Student: The target is carboxylesterase 2 from Alphaproteobacteria: MSEVSFLDGPRLPPASGGAARHLIVLLHGYGADGNDLIDLARFWQPLFPETTFVSPHAPEPLPFEGFGGRQWFALNERTPTEYRIGAETAQPILDRFLDRELDKLSLDGQSLSLVGFSQGAMMTLQCGLRRTTPPAALIAYSGLLPRVDRLNRINTNTPVLIVNGAEDDVVASYHGRAARDALATAGLQVDYHELEGLGHTIDDRGLSLGGGFLKNHLFG

The starting minibinder is: MSEEERLEAFLRLLDRALERVKRGGGGEEMRELLRRARDRSLRRRALRVVEERLRAARGEEERERVQESFALFMIYVMNPNNPRFVERIERRR

Co-folded model of the target and the binder:
Amino acid sequence: MSEVSFLDGPRLPPASGGAARHLIVLLHGYGADGNDLIDLARFWQPLFPETTFVSPHAPEPLPFEGFGGRQWFALNERTPTEYRIGAETAQPILDRFLDRELDKLSLDGQSLSLVGFSQGAMMTLQCGLRRTTPPAALIAYSGLLPRVDRLNRINTNTPVLIVNGAEDDVVASYHGRAARDALATAGLQVDYHELEGLGHTIDDRGLSLGGGFLKNHLFG
Amino acid sequence: MSEEERLEAFLRLLDRALERVKRGGGGEEMRELLRRARDRSLRRRALRVVEERLRAARGEEERERVQESFALFMIYVMNPNNPRFVERIERRR
């Protein structure tokens, strides 16, 4: 971490032109960067004119130069242990970024929402459920819950939306169901959708579900 | 061409693409990989092989090489219809 103290990435300021009343942070997947996921913000921005959106670039480069993509943590085996250790290792880095962004906007933690895709969804659940102040909402697209079998030290007051593709060959949809079951058993409000015909991506159905979910919880 | 021969050819193309990407090229190899990866059965079989390579790798040099190949595969091959990945490769040229 010697040369990367804080994350940064593309952002959309409030469409209203005034102060932000909400912060939505978008967490991209393995090998992408913030430019890939900020487009969700462009789709949602008309619904949330007093919201700042930011999609930070993940802290680490891929294992080789050449494509420029980033990773939250390395993927060598795709095992539950790897996901847990990777997410836990990256968590302090993301937390520092979230704290700094909220401070810069003069917002408290309940004005924060996290939206993640794939590896970013794993980070969303790992970090978002363990914030000192529960975020307003968490959305996990095509993700899984690290340490799904042994949850500890999570806040149960944050609503969670989980969306998985039924034909996802990268993160099989049973991971989403396992996350839903574990979080619901722990007492959280969890909305779960398994989208027929969808692989490892976000389509218009997922975008609409996310927008509606944020609308229900950012202002409730 | 048999199913096994198609898989072997696909994996050789993946290895070549990785070597070309390291030299600042690889766009043509990437486009061909993406085209072939539209075959879901082939893509899934290739994924299993790449994951096995990760598990079987011994020594730091082999693990590094296999990790690089895995990253290329996951980023670009497993999302064959994402135009943003193709744009990223072409912008490097």
């Amino acid at each position: 971490m010697s040369e990367v103290s804080f994350l940064d990435g593309p952002r959309l300021p409030p469409a209203s032109g005034g102060a932000a009343r909400h912060l939505i942070v978008l967490l991209h997947g393995y090998g992408a960067d913030g430019n890939d996921l900020i487009d969700l913000a462009r789709f949602w921005q008309p619904l949330f004119p007093e919201t700042t959106f930011v999609s930070p670039h993940a802290p680490e480069p891929l294992p080789f130069e050449g494509f420029g993509g980033r990773q939250w943590f390395a993927l060598n085996e795709r095992t539950p242990t790897e996901y847990r250790i990777g997410a836990e290792t990256a968590q302090p880095i993301l937390d520092r970024f979230l704290d700094r962004e909220l401070d810069k906007l003069s917002l408290d933690g309940q004005s924060l929402s996290l939206v993640g895709f794939s590896q970013g969804a794993m980070m969303t659940l790992q970090c978002g459920l363990r914030r000192t102040t529960p975020p307003a909402a968490l959305i996990a697209y095509s993700g899984l819950l690290p340490r799904v079998d042994r949850l500890n030290r999570i806040n149960t007051n944050t609503p969670v939306l989980i969306v998985n593709g039924a034909e996802d060959d990268v993160v099989a949809s049973y991971h989403g169901r396992a996350a839903r079951d574990a979080l619901a058993t722990a007492g959280l409000q969890v909305d779960y959708h398994e989208l027929e015909g969808l692989g490892h991506t976000i389509d218009d159905r997922g975008l609409s579900l996310g927008g509606g979910f944020l609308k229900n919880h950012l202002f409730g | 061409m048999s199913e096994e021969e198609r898989l072997e050819a696909f994996l050789r193309l993946l290895d070549r693409a990785l070597e070309r990407v390291k030299r600042g090229g690889g766009g043509e190899e990437m486009r061909e990989l993406l085209r072939r990866a539209r075959d879901r059965s082939l893509r899934r079989r290739a994924l299993r092989v790449v994951e096995e390579r990760l598990r079987a790798a011994r020594g730091e040099e082999e693990r590094e090489r296999v990790q690089e190949s895995f990253a290329l595969f996951m980023i670009y091959v497993m999302n064959p219809n994402n135009p943003r990945f193709v744009e990223r490769i072409e912008r490097r040229r």

Tutor: Every structure and binding effect here is computed rather than measured.

Student: Imagine a design differing only by Ala71→Phe in helix 4. How would its affinity compare?

Tutor: It is predicted to be comparable. Alanine touches the target's Phe64, and the ring also reaches Leu75 and Asn76. Losses elsewhere, including binder Glu51's salt bridge to target Arg78, may cancel that gain.

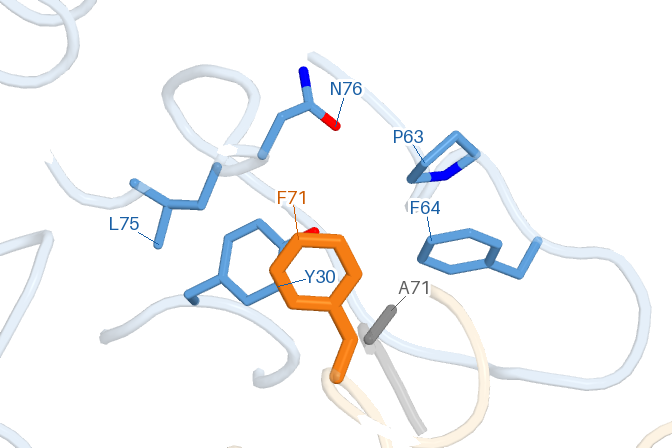
Ala71→Phe near Phe64, Leu75 and Asn76, with the old side chain gray, the new orange and target residues blue. Each close-up shows one of several predicted models, with close polar atoms joined by dashes; the text counts only contacts that most of the models share.

Student: Is Leu18→Met with Met74→Asp predicted to improve on the parent sequence?

Tutor: No, they are roughly equal. Met18 in helix 1 reaches target Phe67. Position 74 in helix 4 trades contact with target Val170 for a salt bridge to Arg78, but binder Glu51 loses its own, so one ion pair seems to replace another.

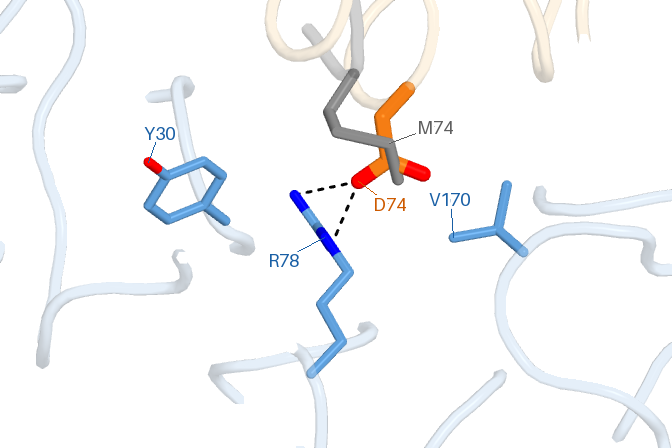
Met74→Asp near target Tyr30, Arg78 and Val170.

Student: Does Gln67→Arg improve binding?

Tutor: No, predicted binding is neither better nor worse. Both side chains lie against target Asn76 from helix 4, and the added charge finds no partner.

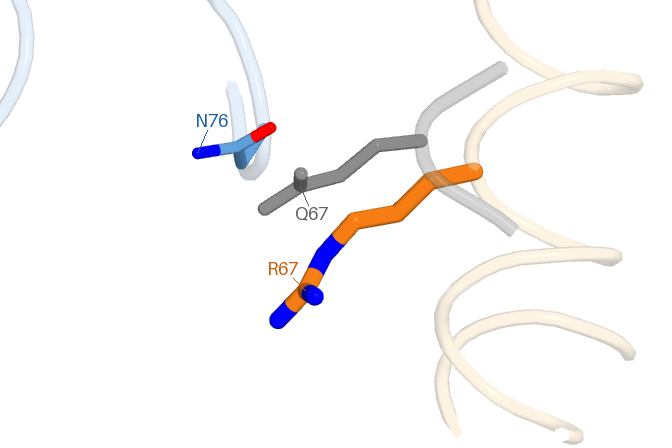
Gln67→Arg beside target Asn76.

Student: Is Glu68→Arg with Leu72→Arg going to bind worse?

Tutor: Yes, far worse in the prediction. The original helix 4 residues touch target Phe64 and Phe67, respectively. Two positive charges may suit that aromatic patch poorly, but no reliable bound structure emerges to show why.

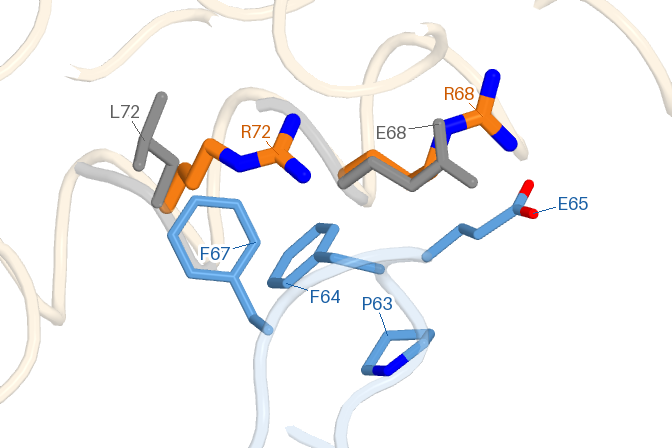
Glu68→Arg and Leu72→Arg with target Phe64 and Phe67.

Student: How would affinity compare with only Leu72→Ala?

Tutor: It is predicted to be roughly unchanged. Alanine still touches target Phe67, so leucine's bulk appears dispensable here.

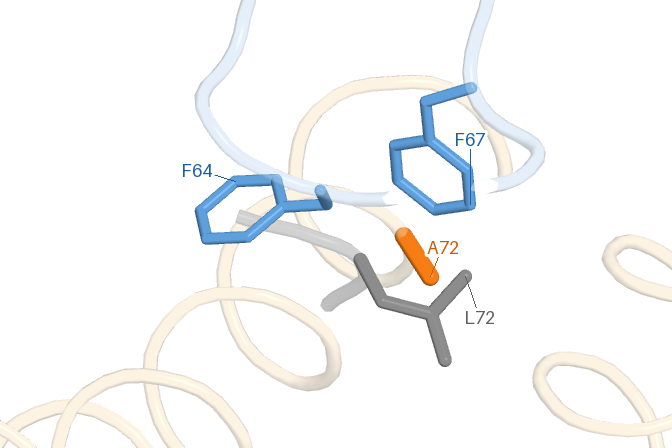
Leu72→Ala near target Phe64 and Phe67.

Student: Are Ala37→Met, Ser41→Gly and Ser69→Gln together an improvement?

Tutor: Yes, a large predicted improvement, and this becomes the parent sequence. These positions, in helices 2, 3 and 4, make no consistent target contact before or after. Elsewhere, binder Val21, Met30 and Met74 gain contacts with target Phe64, Phe67 and Arg78, respectively, while some others disappear. The helices may settle differently, but no single change can take the credit.

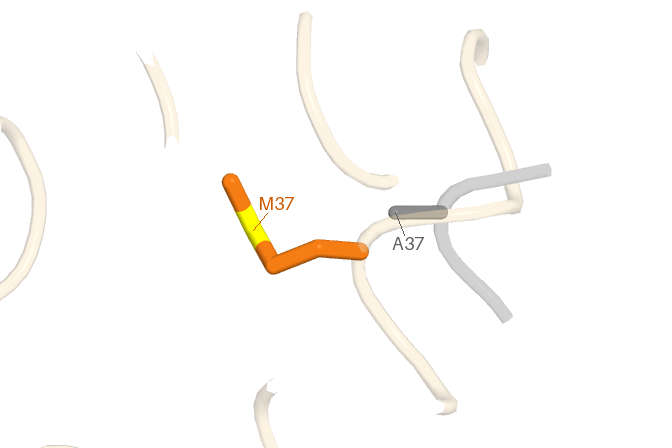
Ala37→Met, with no target residue close enough to draw.

Student: Does Pro80→Val improve binding?

Tutor: Yes, predicted binding improves, and Val80 joins the parent sequence. This loop position gives up contact with target His200, while binder Phe70 and Leu72 pick up target Glu77 and Phe67. Removing proline's backbone constraint may help neighboring helix 4 fit.

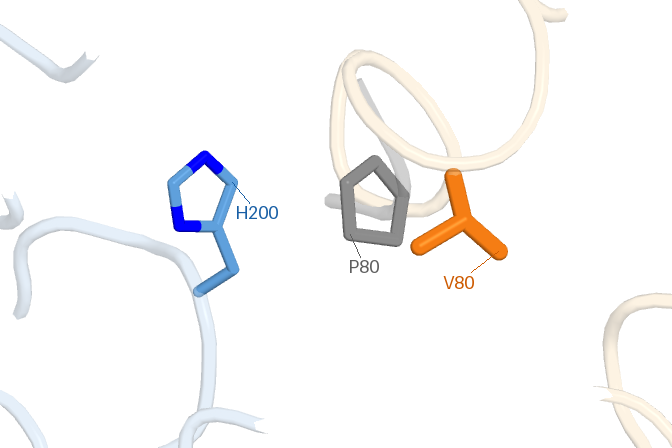
Pro80→Val near target His200.

Student: Is Met78→Ile going to bind worse?

Tutor: No, about equally, as modelled. The shorter, branched side chain in helix 4 keeps target Tyr30 but loses Leu75 and Val170. Binder Met74 takes up the Leu75 contact, perhaps compensating.

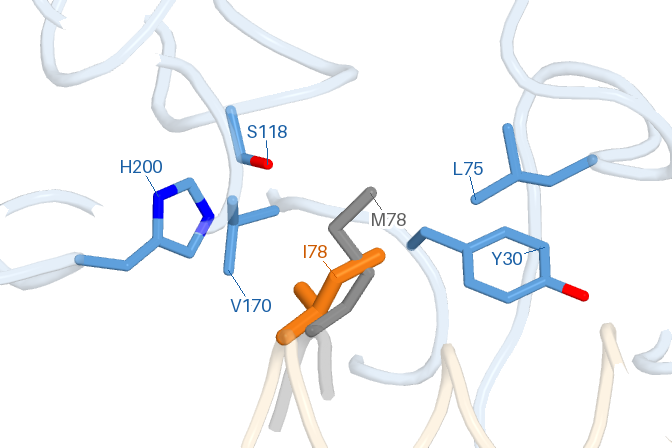
Met78→Ile among target Tyr30, Leu75 and Val170.

Student: Imagine Glu51→Leu, Leu72→Ile and Arg92→Asp together. How would affinity compare?

Tutor: Predicted affinity is lower. Leu51 in helix 3 touches target Glu77 but cannot keep the salt bridge to Arg78. Ile72 retains target Phe64 and loses Phe67, while loop position 92 loses its faint contacts. Any of these could contribute.

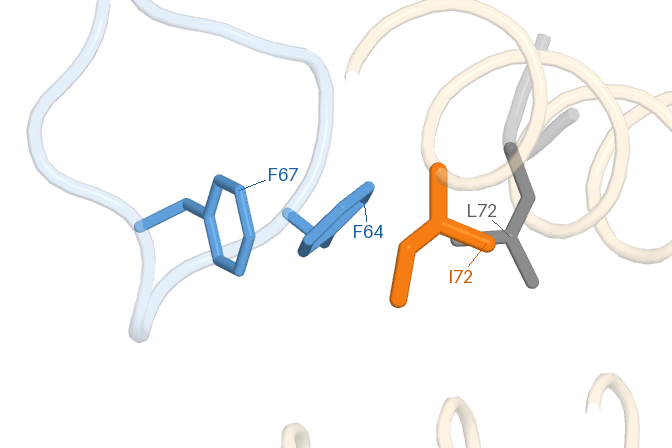
Leu72→Ile beside target Phe64 and Phe67.

Student: Is the design with Phe70→Tyr, Leu72→Trp and Val77→Glu predicted to be an improvement?

Tutor: No, a step backward. Tyr70 hydrogen-bonds to target Arg78 but loses Leu75 and Glu77. Binder Glu77 pairs with that arginine as binder Glu51 lets go. Trp72 keeps both target phenylalanines, yet binder Leu18 and Val21 lose Phe64, possibly crowded out by the larger ring.

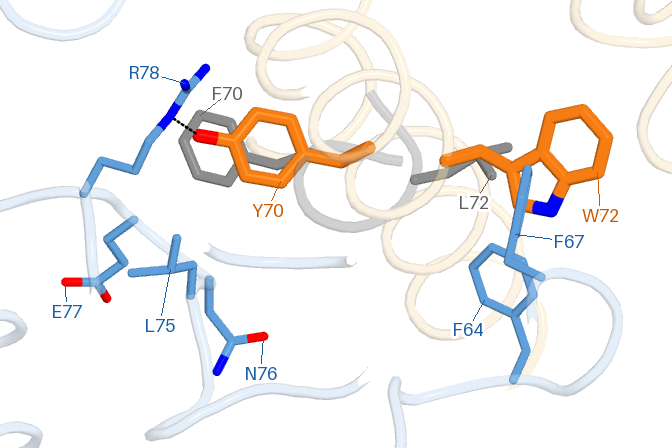
Phe70→Tyr and Leu72→Trp near target Phe64, Phe67, Asn76 and Arg78.

Student: Does combining Leu18→Ala, Gln67→Arg and Phe70→Ile improve binding?

Tutor: No, it is predicted to be neither better nor worse. Ala18 only grazes target Phe64, and Ile70 keeps target Asn76 and Arg78 but loses Leu75 and Glu77. A new salt bridge from Arg67 to target Glu77 may offset the reduced packing.

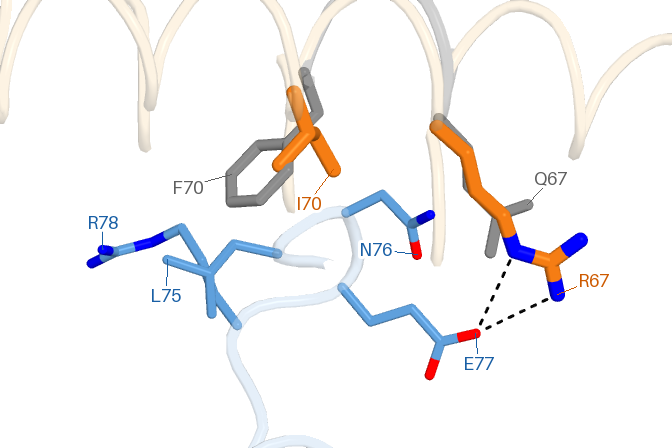
Phe70→Ile and Gln67→Arg along target Leu75 through Arg78.

Student: Is Phe85→Gln going to bind worse?

Tutor: Yes, it is predicted to. The helix 5 ring rests against target Phe67, whereas glutamine hydrogen-bonds to the backbone of target Gly31. Binder Arg88 and Ile89 also lose contacts with Phe67. The new polar bond apparently cannot replace the aromatic packing.

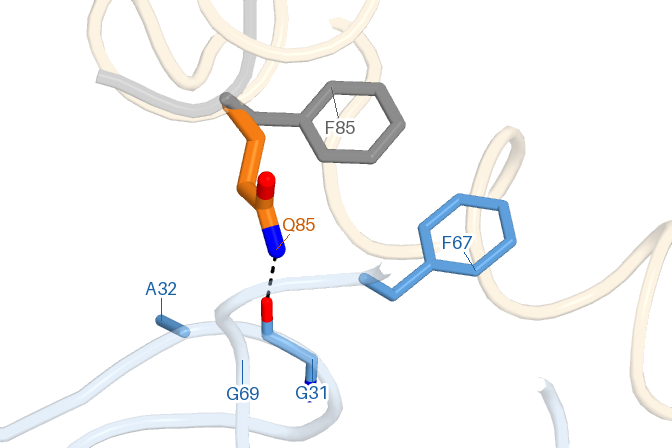
Phe85→Gln near target Gly31 and Phe67.

Student: How would affinity compare with Met30→Arg, Arg84→Lys and Phe85→Gly?

Tutor: Computed affinity is far lower. Positions 30 and 85 both lose target Phe67. Lys84 pairs with target Asp39, giving up arginine's hydrogen bond to the Asn35 backbone and salt bridge to Asp36. Stripping nonpolar cover from Phe67 is a plausible cause, though the effects cannot be separated.

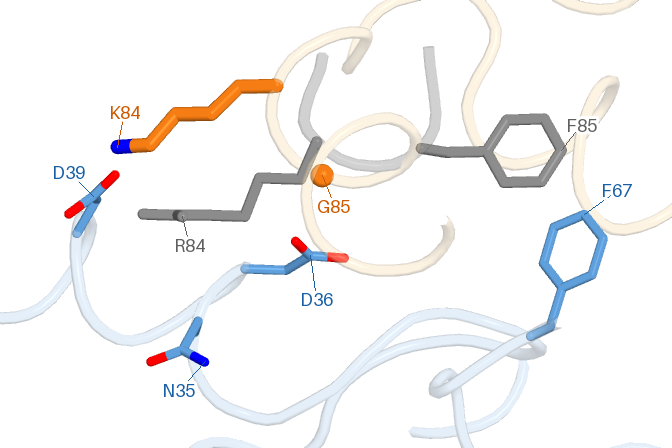
Arg84→Lys and Phe85→Gly near target Asn35, Asp36, Asp39 and Phe67.

Student: Is Leu18→Phe with Leu54→Met predicted to improve on the parent sequence?

Tutor: No, it is a step backward. Despite its size, Phe18 loses leucine's contact with target Phe64, and position 54 in helix 3 shifts from target Glu77 to Asn76. Binder Ile75 also loses target Tyr30, suggesting a disturbed fit.

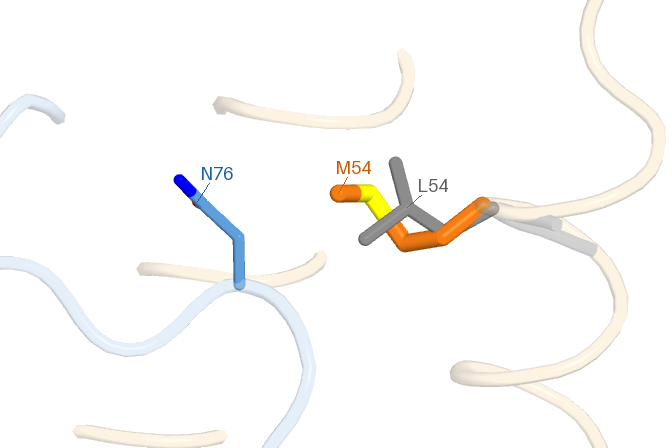
Leu54→Met near target Asn76, with the old binder laid onto the new pose.

Student: Does Leu54→Tyr with Arg88→Lys represent an improvement?

Tutor: No, modelled binding is much the same. Tyr54 keeps target Glu77 and adds Asn76, and Lys88 in helix 5 preserves the hydrogen bond to target Phe67's backbone. Binder Arg40 loses its salt bridge to target Glu167, perhaps balancing the gains.

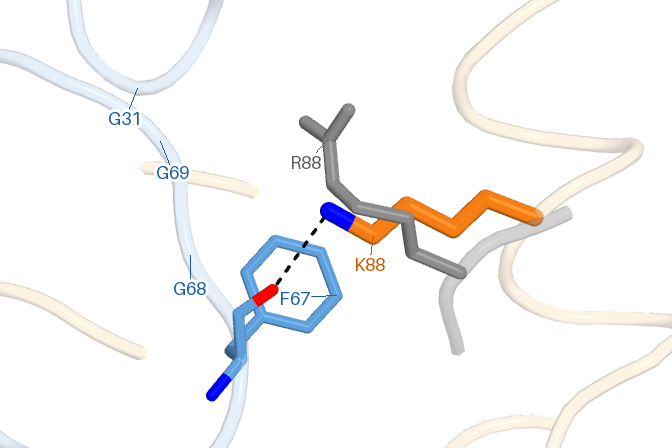
Arg88→Lys near target Gly31 and Phe67.

Student: Is Glu68→Ser with Val77→Ala going to bind worse?

Tutor: No, it is predicted to bind better, and both changes enter the parent sequence. Position 68 only brushes target Phe64 either way, and Ala77 draws back from target Val170, while binder Val21 regains target Phe67. Smaller side chains may let helix 4 seat more comfortably, but the contacts do not clearly explain the gain.

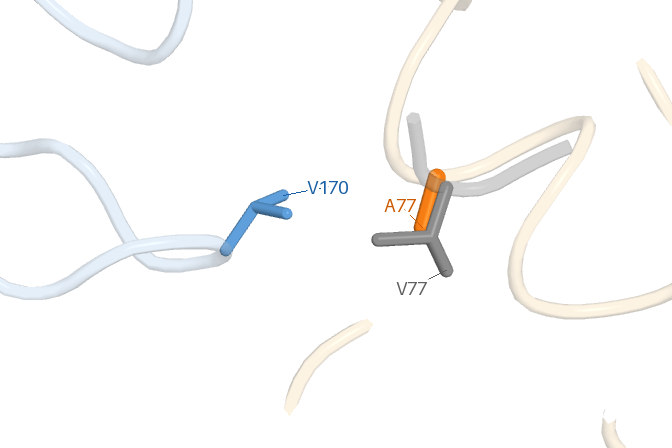
Val77→Ala beside target Val170.

Student: Imagine Glu51→Tyr, Ser68→Phe and Asn79→Ser together. How would affinity compare?

Tutor: It is predicted to be far lower. Tyr51 swaps the salt bridge with target Arg78 for a hydrogen bond to Glu77's backbone, and Ser79 in helix 4 loses asparagine's bond to target Tyr30's backbone. Phe68 makes fuller contact with target Phe64, but its bulk or the lost polar links may cost more.

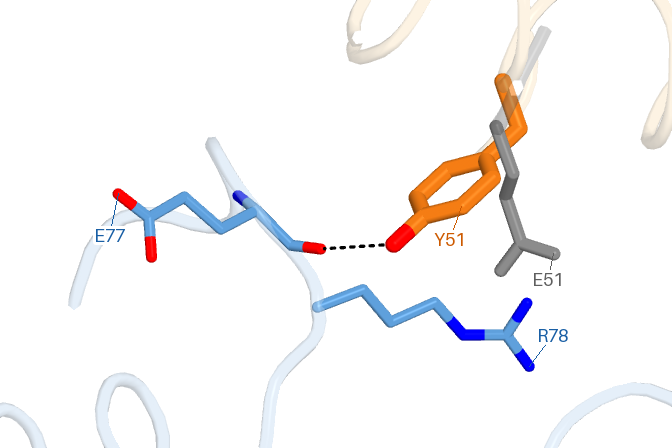
Glu51→Tyr near target Glu77 and Arg78.

Student: Which design is best overall?

Tutor: The one carrying Ala37→Met, Ser41→Gly, Glu68→Ser, Ser69→Gln, Val77→Ala and Pro80→Val. It has a confidently modelled interface and is predicted to bind far better than the start: MSEEERLEAFLRLLDRALERVKRGGGGEEMRELLRRMRDRGLRRRALRVVEERLRAARGEEERERVQSQFALFMIYAMNVNNPRFVERIERRR

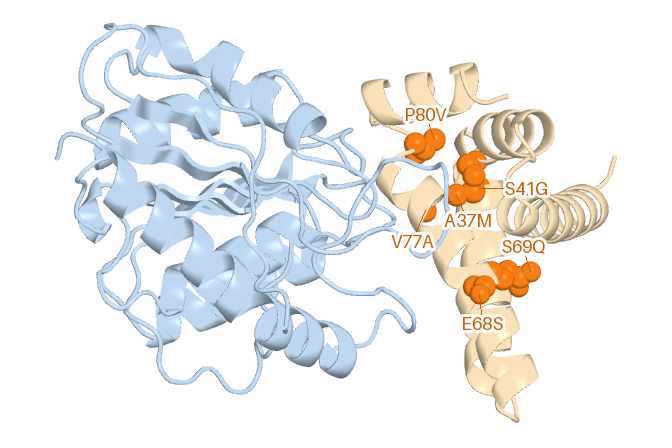
The final complex, with the target pale blue, the binder pale orange and side chains differing from the start as orange spheres.

Student: What does this target want from a binder?

Tutor: The predictions favor nonpolar cover for target Phe64 and Phe67, supplied by binder Leu18, Val21, Met30, Ala71, Leu72, Ile75, Tyr76, Phe85 and Ile89. Phe85 has the clearest individual support. Binder Phe70, Met74 and Met78 extend the packing around target Leu75, though isoleucine is tolerated at 70 and 78.

Around that, the favored design matches charges, pairing binder Glu51 with target Arg78, and binder Arg40, Arg43 and Arg84 with target Glu167, Asp169 and Asp39. Binder Asn79 and Asn81 hydrogen-bond to the target's backbone. Designs replacing Glu51, Asn79 or Arg84 fare worse, though always alongside other changes.

The predictions also favor small side chains at 68 and 77 together, valine over proline at 80, and the combination of Met37, Gly41 and Gln69, all with little or no direct contact. They argue against paired arginines at 68 and 72, losing the ring at 85, and adding bulk merely to touch more of the target.